Interviewer: An exposed phenylalanine, set among acidic residues on a helix, marks this site on a bacterial HicB-like antitoxin domain-containing protein. The binder is an antibody Fv, numbered sequentially along each chain.

The target is: MRYMVVIEEGKNSWGAYVPDLPGCVAVGETEAEVRQLIQEAIEFHLEDLTESGAEIPPPTSKSDYVEFLQPE

The starting antibody is: VH: QVQLVQSGAEVKKPGASVKVSCKASGYTFLVNYFNWVRQAPRQGLEWMGMIVPVDGNTRYAQKFKDRVTMTRDTSTSTVYMELSSLRSEDTAVYYCARNGDYSLALQLAYWGQGTLVTVSS VL: DIVMTQTPLSLSVTPGQPASISCRSSESLLSFKGKAVLYWYLHKPGQPPQLLIYLASNRASGVPDRFSGSGSGTDFTLKISRVEAEDVGVYYCMQERAMLATFGGGTKVEIK

The two are predicted to dock like this:
């Protein structure tokens, strides 16, 4: 089972979130750190859902890149 | 580095609503946990709830869930807490707080200066 | 709701002496990774609260090493090895199981 993760570079930090898991986010000082932290955040989030008896949202999101040439 | 700047003090009558704002500095506004914590006179800290700006997901303490609404405006990097049906016991200092820069949890590392809300007839 | 019970309600400490504060939760705070979702804060008069300890035993940035946290499951302790005048305030534990936080009732620390 794989959840798509969005990684965001900030000025002094890196952030990540999981589109298919509402509220699942992490922040770190480097990209490597945030990749590790978001993995752990997913695990904690799924544990919380399981313990509360909530349904586990299925991974349904995908990402892609679209080529675009700016006029001028 | 991170600053949380809250709106000013408010005086309200019982039955009214109050909306407190918290403007965050920082590039990663969307991917953080923003919390609201209050302290009534001569009482301890009380967690009210949190919002995650990227998707607007919220969790509310049971005590407040029927009266509190937390929202955000991503264009201004601002979160809001609105408390309705105010009572005298809602008189308190209201704080916003954010997780640290190395975090996957609430970890209230950054705090606003607080907003005094007074509810009196 | 998980209830957090702090003891003592207040401490009066001679400067330079140790202090110990206890926090007990009504349910286990351990996750499947063995980490406890338990935090300690200090609220000094006229200031917002400040984070001291995260995940039971990790000191937050800028927190002196005279502060230490320990414990697991339901019983947690904050220790100050040598209390200084700047350590006066109210100390709170907080849990965040399922991203639903609750604070303990607080422990006031004073210098005598």
């Amino acid at each position: 089972m794989r959840y798509m993760v969005v990684i965001e570079e900030g000025k002094n930090s890196w952030g990540a979130y999981v589109p298919d898991l509402p509220g699942c986010v992490a922040v770190g000082e480097t990209e490597a750190e945030v990749r590790q932290l978001i993995q752990e955040a997913i695990e904690f989030h799924l544990e919380d859902l399981t313990e509360s008896g909530a349904e586990i949202p299925p991974p349904t999101s995908k990402s892609d890149y679209v080529e675009f040439l700016q006029p001028e | 580095q991170v600053q949380l700047v809250q709106s000013g003090a408010e005086v309200k009558k019982p039955g009214a609503s109050v909306k407190v704002s918290c403007k965050a500095s920082g590039y990663t506004f969307l991917v953080n946990y923003f919390n609201w914590v209050r302290q009534a006179p001569r009482q301890g800290l009380e967690w009210m709830g949190m919002i995650v700006p990227v998707d607007g997901n919220t969790r509310y303490a049971q005590k407040f869930k029927d009266r509190v609404t937390m929202t955000r405006d991503t264009s201004t990097s601002t979160v809001y807490m609105e408390l309705s049906s105010l009572r005298s016991e809602d008189t308190a200092v209201y704080y916003c707080a954010r997780n640290g820069d190395y975090s996957l949890a609430l970890q209230l590392a950054y705090w606003g200066q607080g907003t005094l809300v007074t509810v009196s007839s | 709701d998980i209830v957090m019970t702090q003891t003592p309600l207040s401490l009066s400490v001679t400067p330079g002496q140790p202090a110990s504060i206890s926090c007990r939760s009504s349910e286990s705070l351990l996750s499947f990774k063995g980490k406890a979702v338990l935090y300690w804060y200090l609220h000094k008069p006229g200031q917002p609260p400040q984070l001291l300890i995260y995940l039971a035993s990790n000191r937050a940035s800028g927190v002196p090493d005279r502060f230490s946290g320990s414990g697991s499951g339901t019983d947690f302790t904050l220790k100050i090895s040598r209390v200084e005048a700047e350590d006066v305030g109210v100390y709170y534990c907080m849990q965040e199981r399922a991203m639903l936080a609750t604070f303990g009732g607080g422990t006031k620390v004073e210098i005598k």

What kind of evidence are we discussing?

Designer: Every structure and change in binding here is a computational prediction, and none is a measurement. Each mutant is compared with the parent sequence, meaning the best design so far.

Interviewer: What does heavy D101T do in CDR-H3?

Designer: Predicted affinity is about the same, so the parent sequence stays. Either side chain only grazes target V27, G28 and E29. Heavy S103 loses its backbone hydrogen bond to target V27 without evident cost.

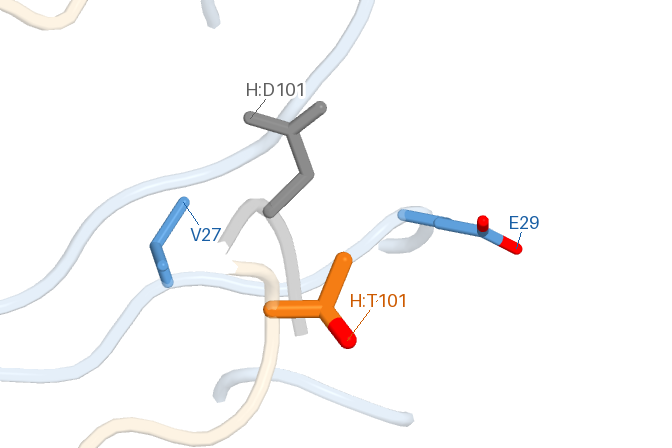
Heavy D101T near target V27 and E29, with the old side chain gray, the new one orange and target residues blue. Throughout, dashed lines are the polar contacts of just the one model drawn; some don't hold up in repeat predictions, and the text doesn't count them.

Interviewer: And heavy L104I with light M99Q?

Designer: That mutant comes out ahead in the prediction and becomes the parent sequence. The leucine rests against target L37 and E40, while isoleucine meets L37, A41 and F44, a more hydrophobic patch. Light M99 hardly reaches target D48, whereas glutamine hydrogen-bonds to the target's G23 backbone. Either mutation could be responsible.

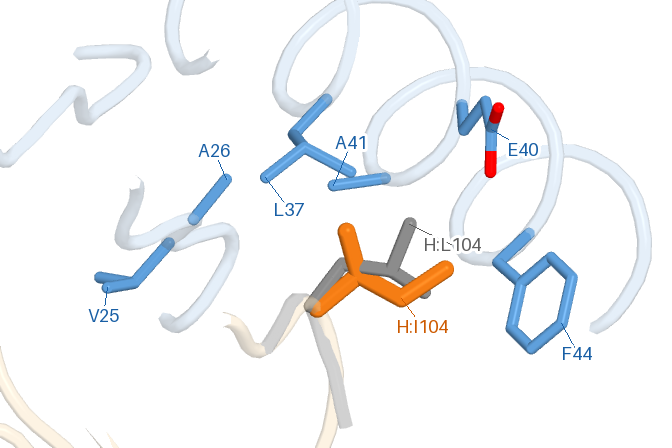
Heavy L104I with target L37, E40, A41 and F44.

Interviewer: How about heavy V31F with light S31K?

Designer: Predicted affinity is higher, and both are carried forward. In CDR-H1, phenylalanine keeps valine's contacts with target G15 and Y17 and reaches E8. In CDR-L1, lysine lies against target F44 as serine does, adding a hydrogen bond to its backbone and salt bridges to E47 and D48. Broader packing or complementary charge may help, but this mutant cannot separate them.

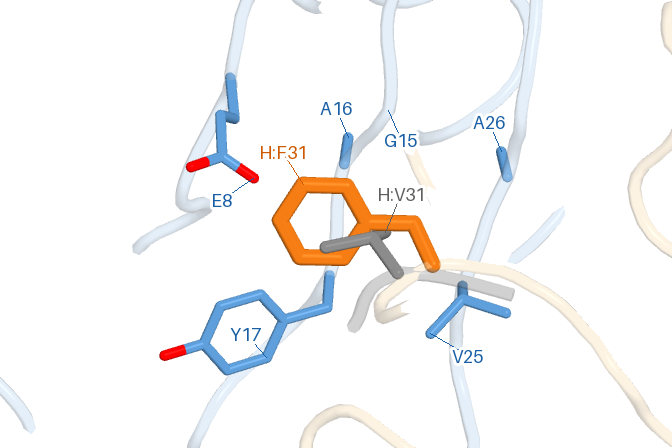
Heavy V31F with target E8, G15, A16 and Y17.

Interviewer: What happens with heavy A105M?

Designer: It gives a predicted gain and joins the parent sequence. Alanine has no steady target contact, but methionine reaches target F44, and covering that ring probably explains the benefit. Heavy Y102 also shifts from target E33 and L37 to V27, G28 and E29.

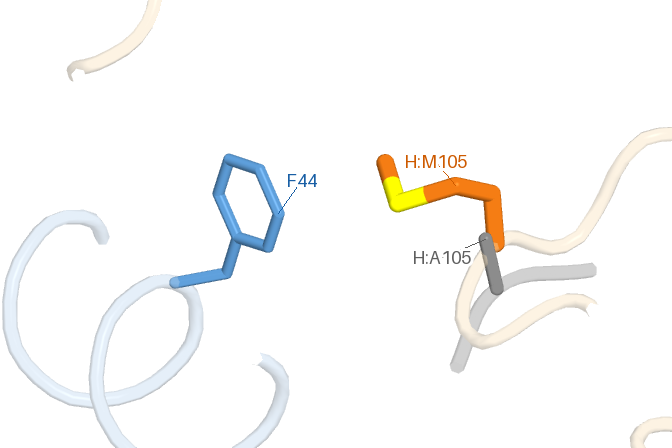
Heavy A105M beside target F44.

Interviewer: And heavy F31D?

Designer: Predicted affinity is far lower, so phenylalanine stays. Its ring covers target E8, G15, A16 and Y17. Aspartate retains only the G15 and A16 packing and brings a negative charge close to E8. Lost packing and repulsion are the likely causes.

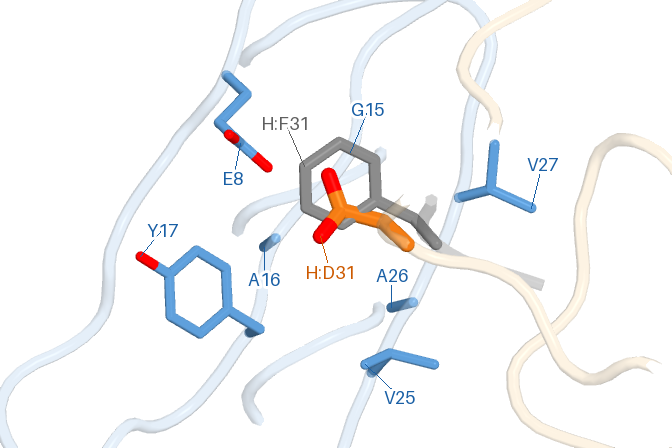
Heavy F31D with target E8, G15, A16 and Y17.

Interviewer: What about heavy R59I in CDR-H2?

Designer: It is level by the score and is not kept. Arginine only brushes target P22 and H45, and isoleucine makes no lasting contact, which suggests a peripheral position.

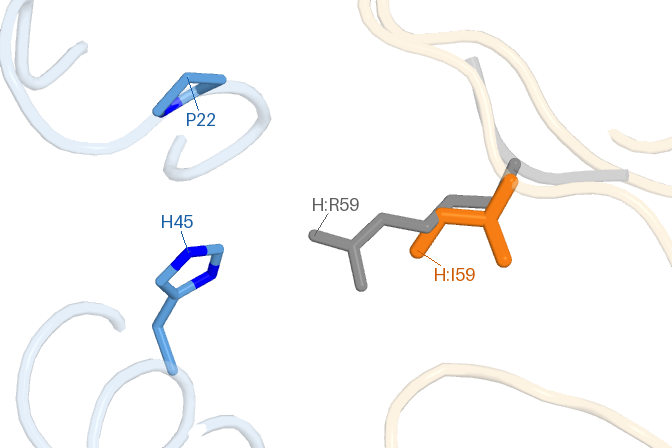
Heavy R59I near target P22 and H45.

Interviewer: Suppose heavy F31D comes with heavy M105I?

Designer: The predicted loss is large, and neither is adopted. Aspartate again sits near target E8, while the shorter isoleucine scarcely reaches target F44. Since F31D alone does so poorly, the isoleucine's share is unclear.

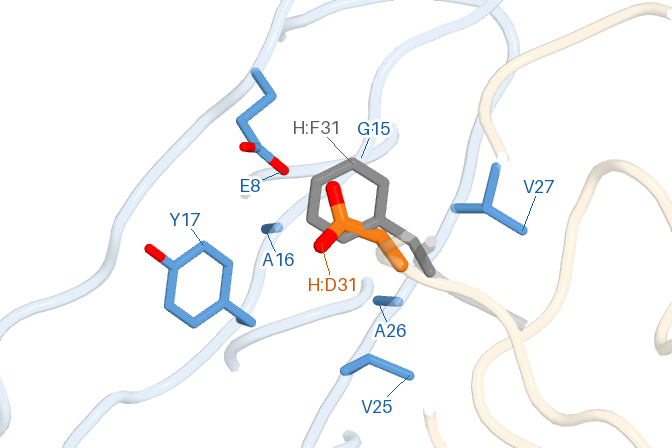
Heavy F31D in the double mutant, with target E8, G15 and Y17.

Interviewer: How does light K33L with light A98H fare?

Designer: It comes out behind in the prediction, so the parent sequence stands. Leucine gives up lysine's salt bridges to target E40 and E43, and histidine trades alanine's packing against target D48 for glancing contact. Heavy Y33 also loses its hydrogen bond to the target's V25 backbone. Losing contacts without close replacements may be the cause, though neither mutation can be singled out.

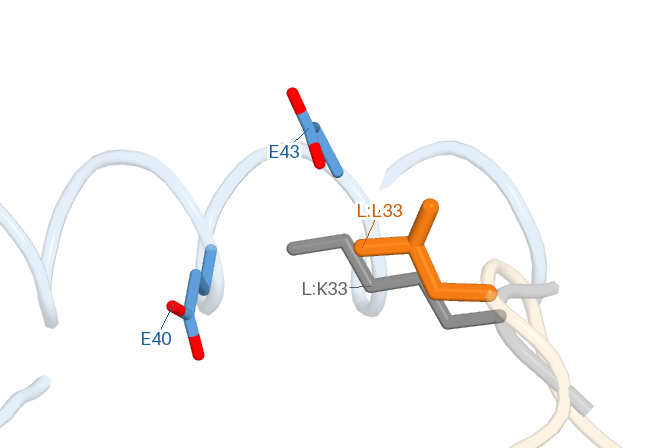
Light K33L with target E40 and E43.

Interviewer: And heavy L30F with heavy Y102V?

Designer: The prediction hardly moves, and both are left out. Heavy position 30 goes from skimming target E8 to no steady contact. Valine meets target E29 and E33 in place of tyrosine's V27, G28 and E29, so a ring seems optional there.

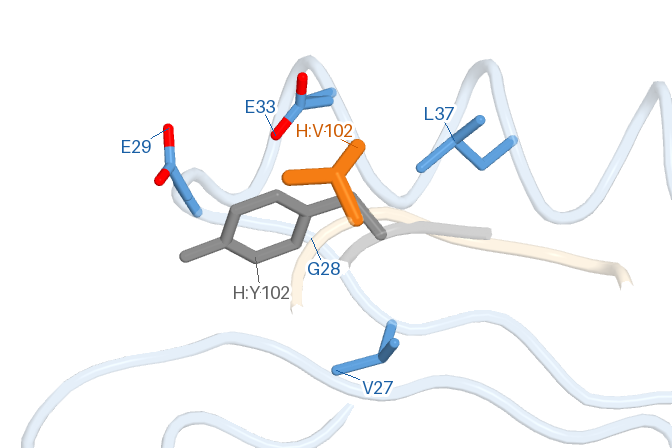
Heavy Y102V with target V27, G28, E29 and E33.

Interviewer: What comes of heavy D55Q with light A98F?

Designer: It ties by the score, leaving the parent sequence unchanged. Glutamine exchanges a hydrogen bond to the target's G23 backbone for one to P19's, and leans on Y17. Phenylalanine spreads from target D48 to E51 and S52. Losses elsewhere, including the salt bridge from light K33 to target E40, may offset these additions.

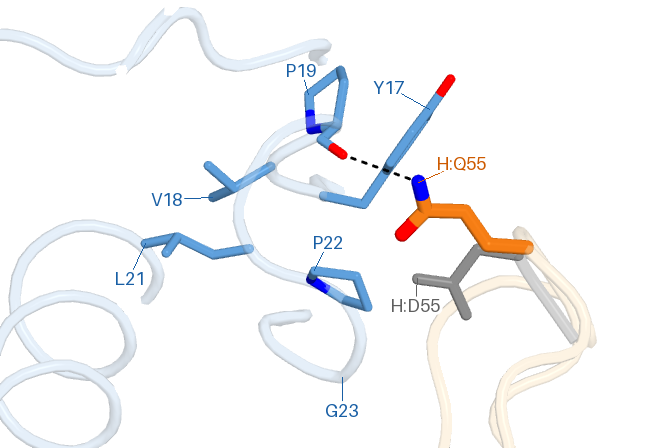
Heavy D55Q with target Y17, P19 and G23.

Interviewer: And heavy Y33R?

Designer: There is no clear predicted gain or loss, so tyrosine remains. Arginine drops the hydrogen bond to target G23 but still lies against V25 and bonds to its backbone, which may be enough.

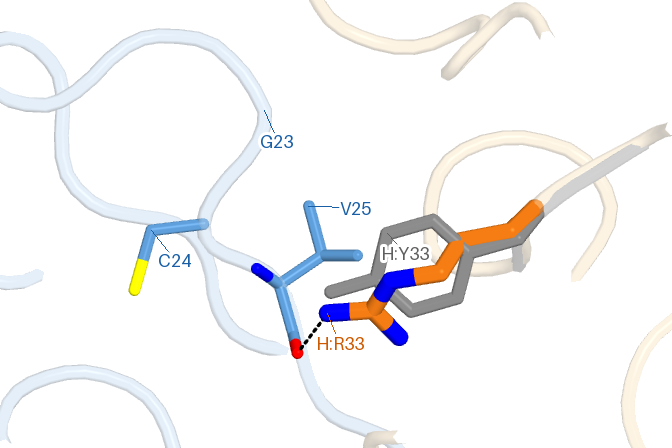
Heavy Y33R with target G23, C24 and V25.

Interviewer: What about heavy Y33L with light K33Y?

Designer: Predicted affinity is similar, and neither is retained. Leucine keeps the packing against target V25 but cannot make tyrosine's hydrogen bonds. On the light chain, tyrosine replaces the salt bridges with packing across target E40, E43 and F44 and a hydrogen bond to E43. The mutations may each be tolerated, or they may cancel.

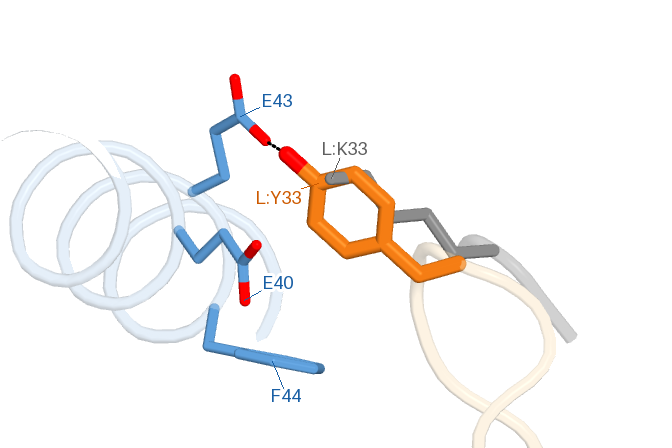
Light K33Y with target E40, E43 and F44.

Interviewer: How do light K31E and light F32Y do together?

Designer: They come out even in the prediction and are not carried forward. Glutamate loses the salt bridges to target E47 and D48. Tyrosine stays on target F44 and gains a hydrogen bond to E40, while light L30 settles against target F44 and D48, perhaps compensating.

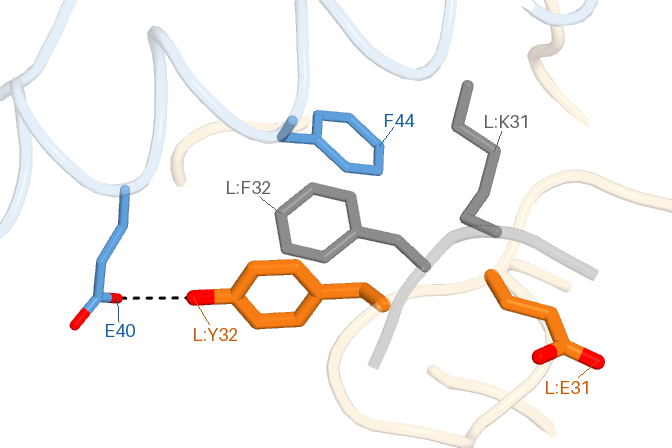
Light F32Y and K31E with target E40 and F44, the old binder laid onto the new pose.

Interviewer: And light K31L alone?

Designer: Predicted affinity holds roughly steady, and the parent sequence stays. Leucine only grazes target F44 and E47, and light L30 again moves in. Lysine's salt bridges therefore look dispensable here.

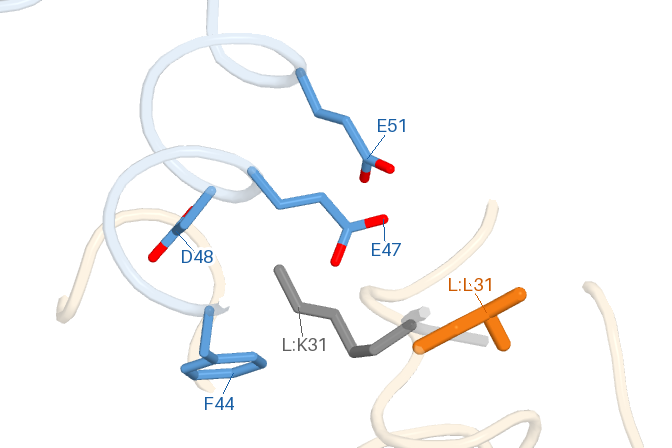
Light K31L with target F44, E47, D48 and E51.

Interviewer: What does heavy F31Y with light K35N give?

Designer: It is neither superior nor inferior by the score, so both are set aside. Tyrosine preserves phenylalanine's packing and adds a hydrogen bond to target E8, while asparagine largely withdraws from target F44. Either aromatic ring seems to suit heavy position 31.

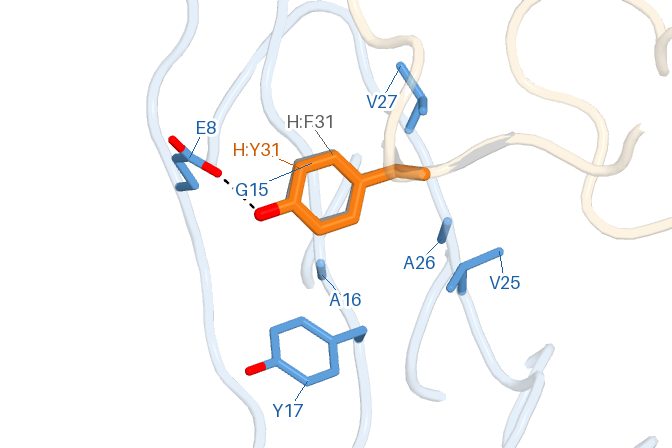
Heavy F31Y with target E8, G15, A16 and Y17.

Interviewer: And light K31M with light F32Y?

Designer: The prediction is essentially unchanged, and the parent sequence is kept. Methionine forfeits the salt bridges, tyrosine hydrogen-bonds to target E40, and light L30 meets target F44 and D48. This loop appears able to rearrange around quite different side chains.

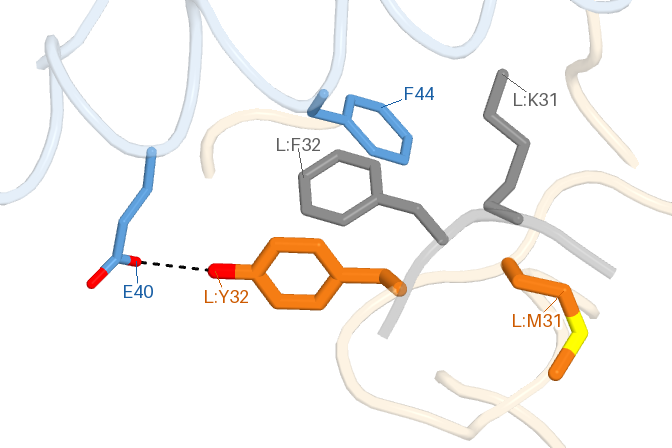
Light F32Y and K31M with target E40 and F44, the old binder laid onto the new pose.

Interviewer: Which design ranks best overall?

Designer: The one carrying heavy V31F, L104I and A105M with light S31K and M99Q. Its predicted affinity is far higher than the starting antibody's, and its interface is modelled with confidence.

Its sequence is: VH: QVQLVQSGAEVKKPGASVKVSCKASGYTFLFNYFNWVRQAPRQGLEWMGMIVPVDGNTRYAQKFKDRVTMTRDTSTSTVYMELSSLRSEDTAVYYCARNGDYSIMLQLAYWGQGTLVTVSS VL: DIVMTQTPLSLSVTPGQPASISCRSSESLLKFKGKAVLYWYLHKPGQPPQLLIYLASNRASGVPDRFSGSGSGTDFTLKISRVEAEDVGVYYCMQERAQLATFGGGTKVEIK

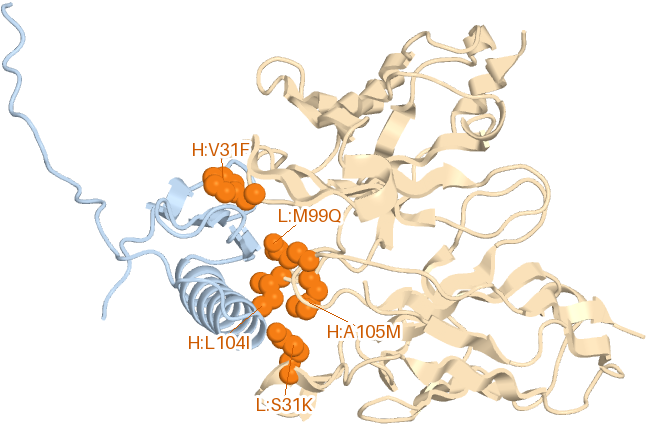
The whole final complex, with the target pale blue, the binder pale orange and side chains that differ from the start as orange spheres.

Interviewer: So what does this target want from a binder?

Designer: The predictions favor covering two surfaces. On the target's strands, an aromatic residue at heavy 31 spans E8, G15, A16 and Y17. On its helix, isoleucine at heavy 104 meets L37, A41 and F44, and a long hydrophobic side chain at heavy 105 covers F44. Methionine there is the only gain traced to a single mutation.

Between those surfaces, tyrosine, arginine or leucine at heavy 33 can rest on target V25, while light Q99 offers a hydrogen bond to the target's G23 backbone. Lysines at light 31 and 33 complement the helix's acidic rim, though mutants that supply packing instead rank about as well.

The predictions argue most strongly against aspartate at heavy 31, beside target E8. They also disfavor pairing light K33L with A98H, which thins contact along that rim.